An arginine stands out from a strand of the target, with a tryptophan and a second arginine just before it and a loop rich in small residues alongside. The protein is a cupin domain-containing protein from Advenella, possibly just one domain of it, and the binder is a nanobody. Every structure and binding outcome here comes from computation, with nothing measured in a lab.

The target sequence: MLRCVRVYTDSRGQVQAQEGTLKYDEAERGDFTTAQMSANKVFFRHTPAGLASAWHPDPNRQLVVTLKGHLAFETEAGQHFEIREGDVLFTEETGGKGHRWRMIGDEPWVRVYITLPQDAVVPFMEN

The starting nanobody: QVQLQESGGGLVQAGGSLRLSCAAAGRTDGIYLRGWFRQAPGKEREFVGTMDLDDGKTYYADSVKGRFIISRDNAKNTVYLQMNSLKPEDTAVYYCAALRPREDGGGAIIYWGQGTQVTVSS

Here is the predicted structure of the unmutated complex.
Amino acid sequence: MLRCVRVYTDSRGQVQAQEGTLKYDEAERGDFTTAQMSANKVFFRHTPAGLASAWHPDPNRQLVVTLKGHLAFETEAGQHFEIREGDVLFTEETGGKGHRWRMIGDEPWVRVYITLPQDAVVPFMEN
Amino acid sequence: QVQLQESGGGLVQAGGSLRLSCAAAGRTDGIYLRGWFRQAPGKEREFVGTMDLDDGKTYYADSVKGRFIISRDNAKNTVYLQMNSLKPEDTAVYYCAALRPREDGGGAIIYWGQGTQVTVSS
């Protein structure tokens, strides 16, 4: 299973998180593959250990795949979750106070951002 | 647009103490995190400790927990690093940092000081 946490602005304007996964389609040759998604830009970011963000919504509808690191996240609604190596963060906030994060431990946070057009269908399945 | 100036570095015997200061000047609005990093010769810059400015909560690297203490004086716009029980391994250039949110989300603009040398002799 490929863990995915979705962060979004609900109908009341408050940022929420949903635990879930990215759905694999059935494969014909032993591989399991998600539905393909259109993407706009891809870039990598490295953040030194010990840092934290301010409250913010992400500026893009995007996937953020963690390659190394361990983080604690908090949403405006008071939900808490952790992100580790191999986890996918799917952010599609449209307003609100957003979320914040803090790094745990001595590892840097290395991740890839994949920005998505508004009409991209993300194969997210809420738990 | 933020200038950070470290002071208080120097030569000290193992087991001794030093207090570093980091004064901030310029446009300090929006800064949400202040802290200290260090760089020993031949090594990458490493985290020492930080303070969240909204609640004063502090976080430290494991190698300095219990020996180093971050404090602040809001009237002087200054953050301190009290370094106790110093070891030769603490020898490094110490940099203060200040973080402001990036407009594109998720990250920070990091302002660095020029650094102050701390040398711990045995």

Numbering runs sequentially along each chain, not by an antibody scheme. At the start, the binder's Y32 in CDR1 lies against target A52, S53 and A54 and hydrogen bonds to the A52 backbone. In CDR2, D52 and D54 form salt bridges with target R102 and R100 respectively, while Y59 rests on R102. Framework F37 and CDR3 L99 cover target L51.

The first mutant changes P to K at position 101 in CDR3, and its predicted affinity is lower. The proline only grazes target A54, whereas lysine leans on it and hydrogen bonds to the backbone of target W55. Meanwhile, binder D52 switches from target R102 to R100. Losing that pairing, or proline's stiffness, may outweigh the new contacts.

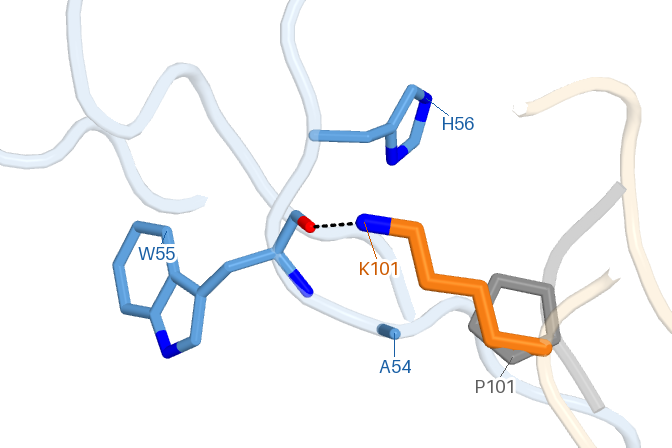
P to K at position 101 near target A54, W55 and H56, with the old side chain gray, the new one orange and the target blue. Dashes in these pictures mark polar contacts in a single prediction; some don't hold up in repeat predictions, and the text doesn't count them.

Next come Y to L at position 32, T to G at 50, Y to W at 59 and I to V at 110. This mutant is predicted to bind far worse, with no reliable placement on the target. Both tyrosines had made real contacts, but the loss cannot be pinned on any one mutation.

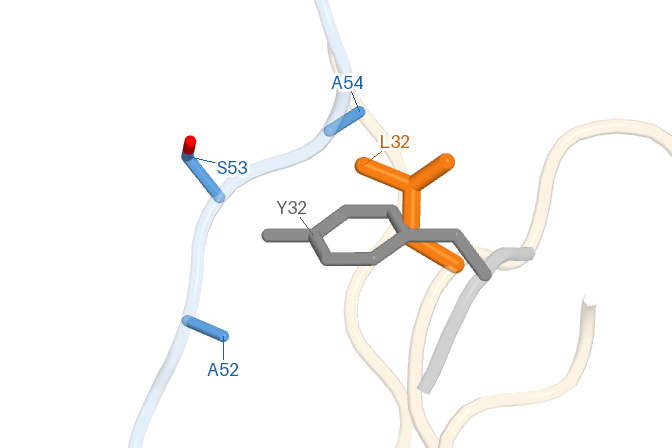
Y to L at position 32, laid onto the earlier pose beside target A52, S53 and A54.

Changing R to M at position 34 in CDR1 leaves predicted affinity about the same. Neither side chain keeps steady contact with the target, so the starting design stays.

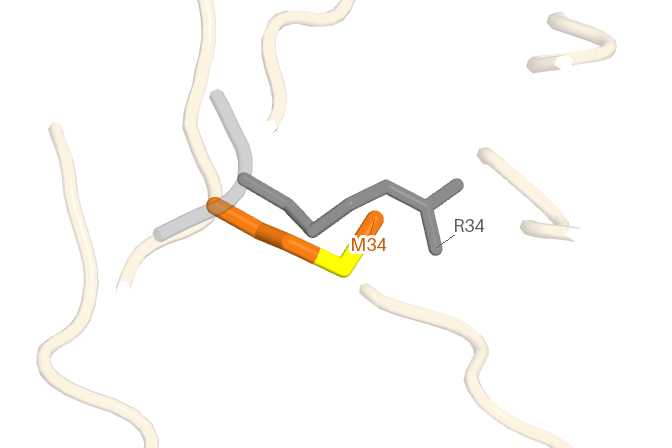
R to M at position 34, with no target residue close enough to draw.

Y to K at position 32 with P to R at 101 is computed to be strongly unfavorable. The pair puts flexible, positive side chains where two rings sat near target A54, and the binding mode becomes uncertain.

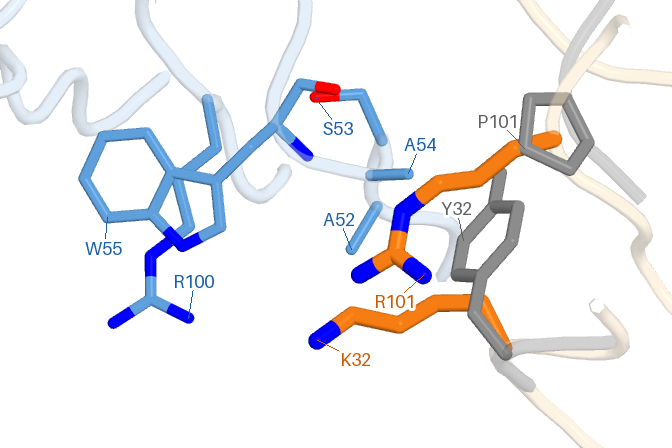
Y to K at 32 and P to R at 101, laid onto the earlier pose near target A52 to W55 and R100.

A mutant combining Y to H at position 32, T to N at 50, Y to N at 59 and D to H at 104 is far inferior by the score. It has no trustworthy pose. Smaller polar residues may be poor substitutes for the tyrosines, though the four effects cannot be separated.

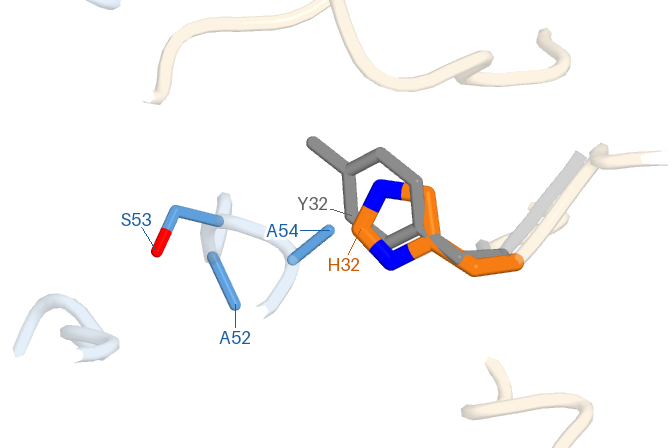
Y to H at position 32, laid onto the earlier pose by target A52, S53 and A54.

With L to T at position 33, L to P at 99, D to E at 104 and G to I at 105, predicted affinity is much lower. Of the old residues, only L99 sat firmly on the target, against L51. No dependable complex emerges, perhaps because adding a proline and removing a glycine reshapes CDR3.

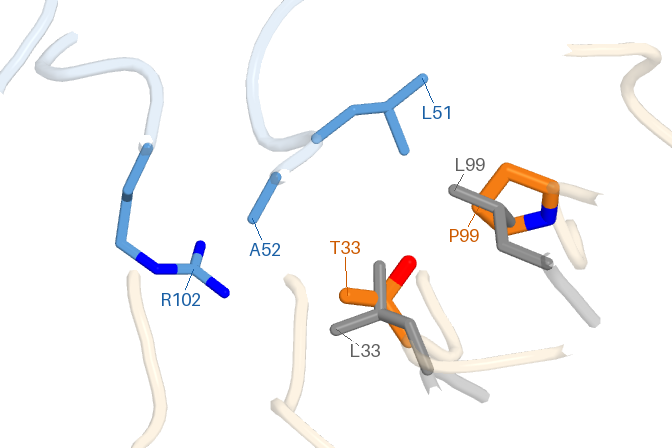
L to T at 33 and L to P at 99, with target L51, A52 and R102.

L to F at position 33 in CDR1 is predicted to bind worse. Leucine only brushes target L51, A52 and R102. Phenylalanine presses against A52, and binder Y59 gains a hydrogen bond to R102, so the contacts do not explain the decline.

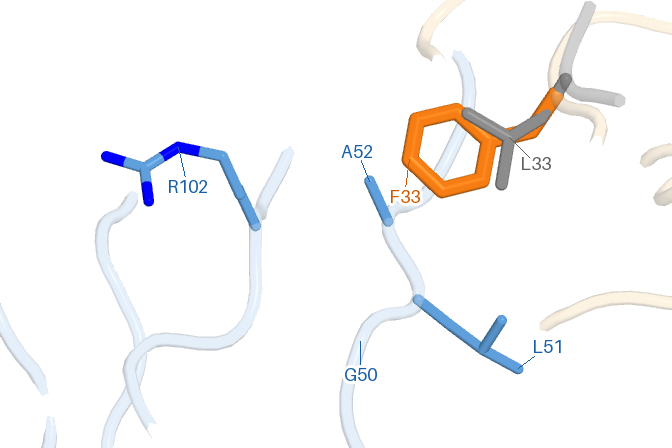
L to F at position 33 among target G50, L51, A52 and R102.

L to D at the same position is computed to be favorable. Aspartate turns a glancing contact into a salt bridge with target R102, and binder D52 gains one with target R100. Matching these positive charges plausibly outweighs F37 losing touch with target L51. This becomes the best design so far.

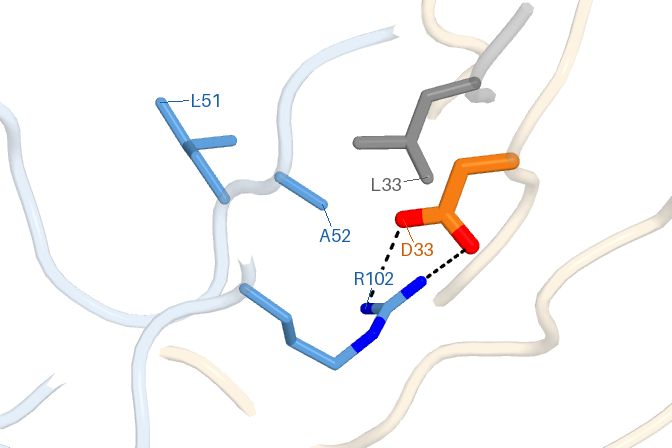
L to D at position 33 beside target L51, A52 and R102.

On that design, Y to S at position 32 gives much lower predicted affinity. Serine keeps a hydroxyl but lacks the ring that spanned target A52 to A54, and the nanobody finds no convincing pose. This single mutation shows that the tyrosine matters in its own right.

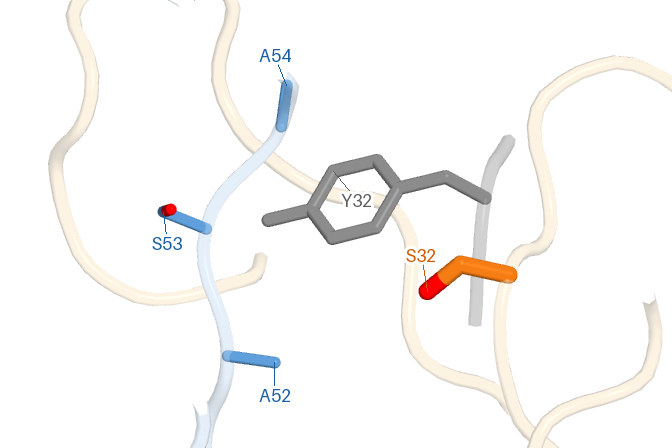
Y to S at position 32 next to target A52, S53 and A54.

Y to K at position 32, now alone, is far inferior by the score, again without a credible pose. Lysine has length but no flat face to lay on the loop, and its charge may sit badly near the target's arginines.

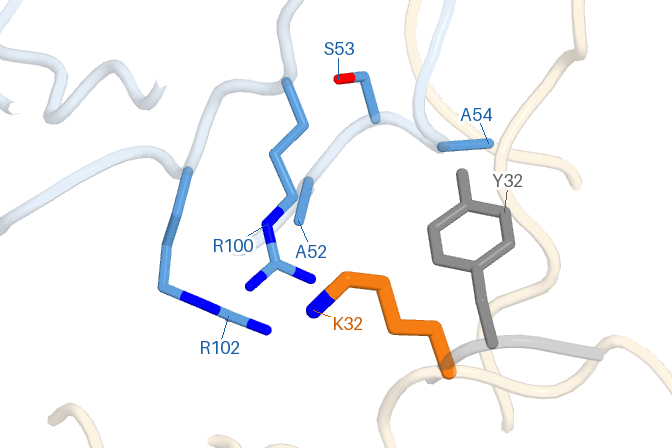
Y to K at position 32 with target A52 to A54, R100 and R102.

Another mutant makes D to F at position 33, G to D at 56, R to G at 100 and R to V at 102, all on the binder. It is predicted to bind far worse, and its placement is unreliable. The salt bridge from D33 is removed. The other three residues had no steady target contact, though they may support the binder's loops.

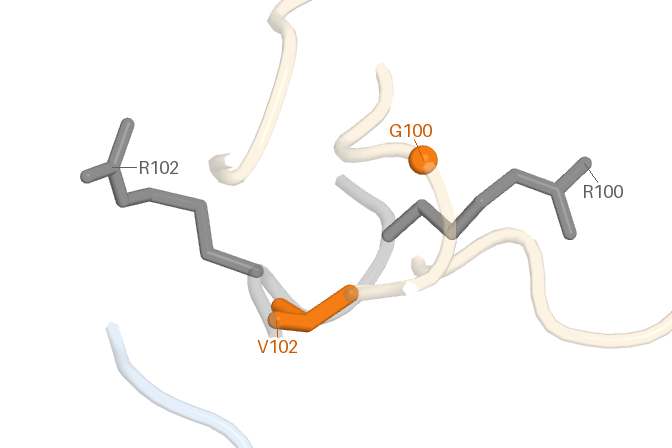
R to V at binder position 102 and R to G at 100, laid onto the earlier pose, with no target residue in range.

Predicted affinity is higher with D back to L at position 33, P to V at 101, G to D at 107 and A to F at 108. In CDR3, two small residues with only faint contacts give way to D107 against target H56 and F108 against target S53 and W101. V101 touches target A54 more lightly than the proline did. Binder Y32 adds a hydrogen bond to the A54 backbone, and F37 meets target P48 and L51.

The salt bridges from binder positions 33 and 52 to target R102 and R100, respectively, are lost. Broader packing may compensate, though no single mutation can take the credit. All four carry forward in the best design so far.

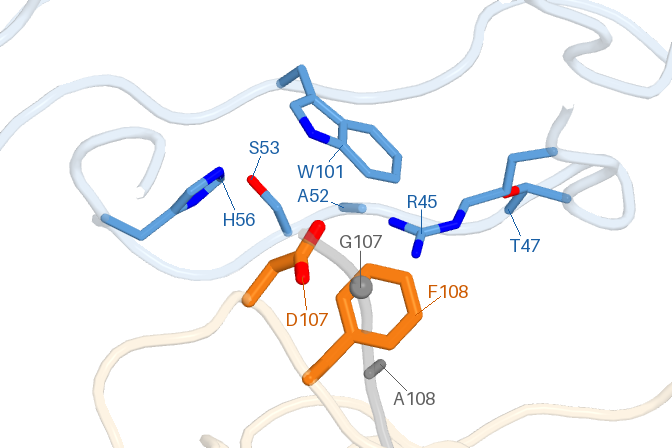
A to F at 108 and G to D at 107, with target R45, T47, A52, S53, H56 and W101.

Repeating Y to S at position 32 on this background is computed to be strongly unfavorable. This time there is a pose to inspect: serine just skims target A52, without the tyrosine's packing or its hydrogen bonds to the loop backbone. New contacts elsewhere, including a salt bridge from binder D107 to target R45, do not make up the difference.

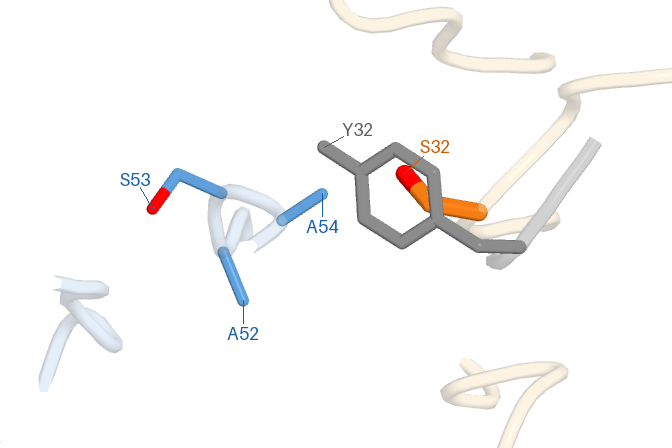
Y to S at position 32 in this background, facing target A52, S53 and A54.

D to W at position 52 in CDR2 is predicted to bind better. The aspartate's salt bridge to target R102 gives way to an indole that lies against target A52, R100 and R102 and hydrogen bonds to the S53 backbone. Aromatic rings suit arginine's flat, charged end, which may explain the gain.

The pose also shifts. Binder D54 and D55 pair with target R100, and D54 hydrogen bonds to target W55, while Y32 loses its bond to A54 and the framework loses some packing. W52 joins the best design so far.

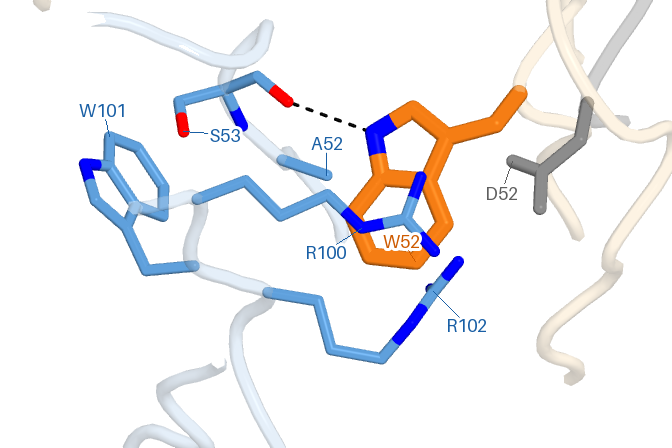
D to W at position 52 among target A52, S53, R100, W101 and R102.

Y to G at position 32, W to E at 52, Y to W at 59 and D to Y at 107 together give far lower predicted affinity and no clear pose. Two well-seated rings vanish at once. The mutant also alters Y59, which now reaches target I104 and the G105 backbone, and removes D107, which has been pairing with target R45.

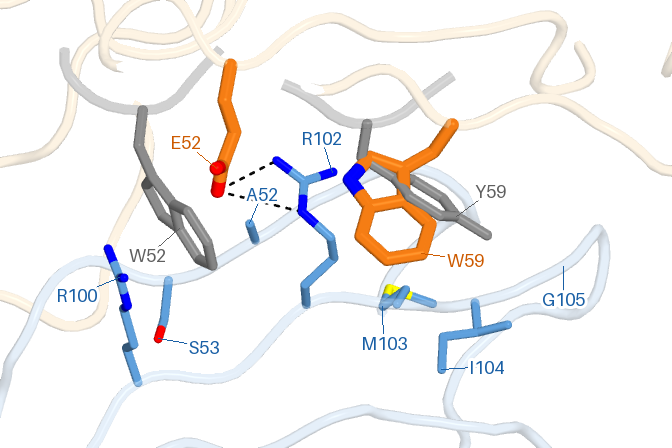
W to E at 52 and Y to W at 59, with target A52, S53, R100 and R102 to G105.

G to H at position 105 in CDR3 is about equal by the score. A slight touch on target P59 becomes a slight touch on H56 and P57, and binder D107 loses its salt bridge with target R45. The glycine stays.

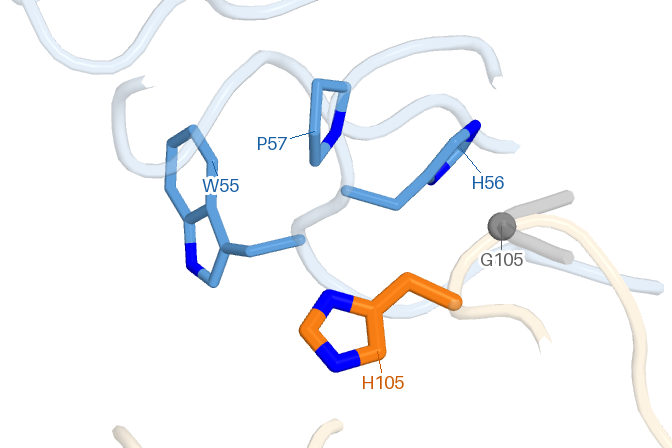
G to H at position 105 near target W55, H56 and P57.

T to D at position 50 with D to Y at 104 is computed to be favorable, and both are kept. In CDR2, a threonine that hardly reached target R102 becomes an aspartate that forms a salt bridge with it. In CDR3, Y104 settles on target P59, where the aspartate had no steady contact. Binder K57 also pairs with target E74 and I110 meets target L51, while F37 leaves L51 and D107 leaves R45. Both new side chains suit their partners, but their shares of the gain are unknown.

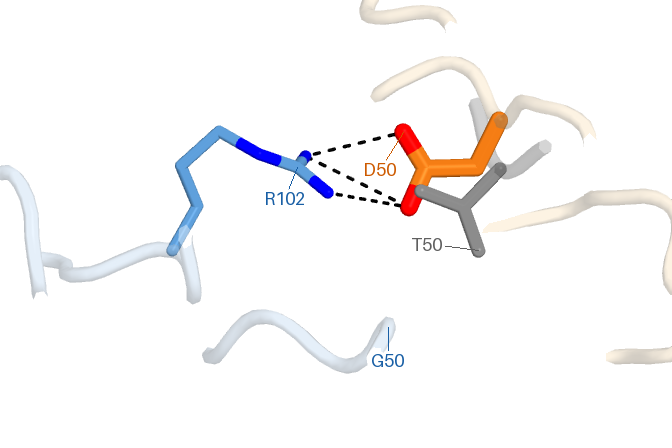
T to D at position 50 beside target G50 and R102.

That mutant is the best design overall, predicted to bind far better than the start and with a confidently modelled interface. It carries D50, W52, V101, Y104, D107 and F108.

Its sequence: QVQLQESGGGLVQAGGSLRLSCAAAGRTDGIYLRGWFRQAPGKEREFVGDMWLDDGKTYYADSVKGRFIISRDNAKNTVYLQMNSLKPEDTAVYYCAALRVREYGGDFIIYWGQGTQVTVSS

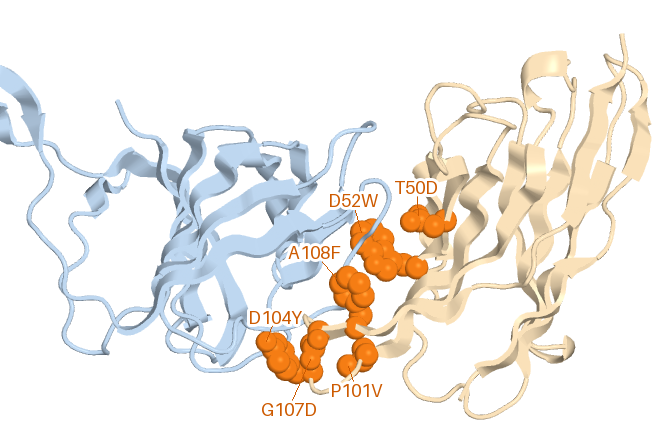
The final complex, with the target pale blue, the binder pale orange and side chains that differ from the start as orange spheres.

The predictions favor, above all, a tyrosine at binder position 32, lying across target A52 to A54 and hydrogen bonding to the backbone. Around target R100 and R102, they favor aromatic rings and acids together: W52 and Y59 provide the packing, and D50, D54 and D55 the negative charge. Toward the edges, they favor hydrophobic cover for target L51, W101 and P59, supplied by L99, F108, I110 and Y104, although these residues were never tested singly.

The changes to avoid are a small or positively charged residue at position 32, lysine at 101 and phenylalanine at 33. The last two add contacts yet lower predicted affinity, so a busier interface is not always a better one.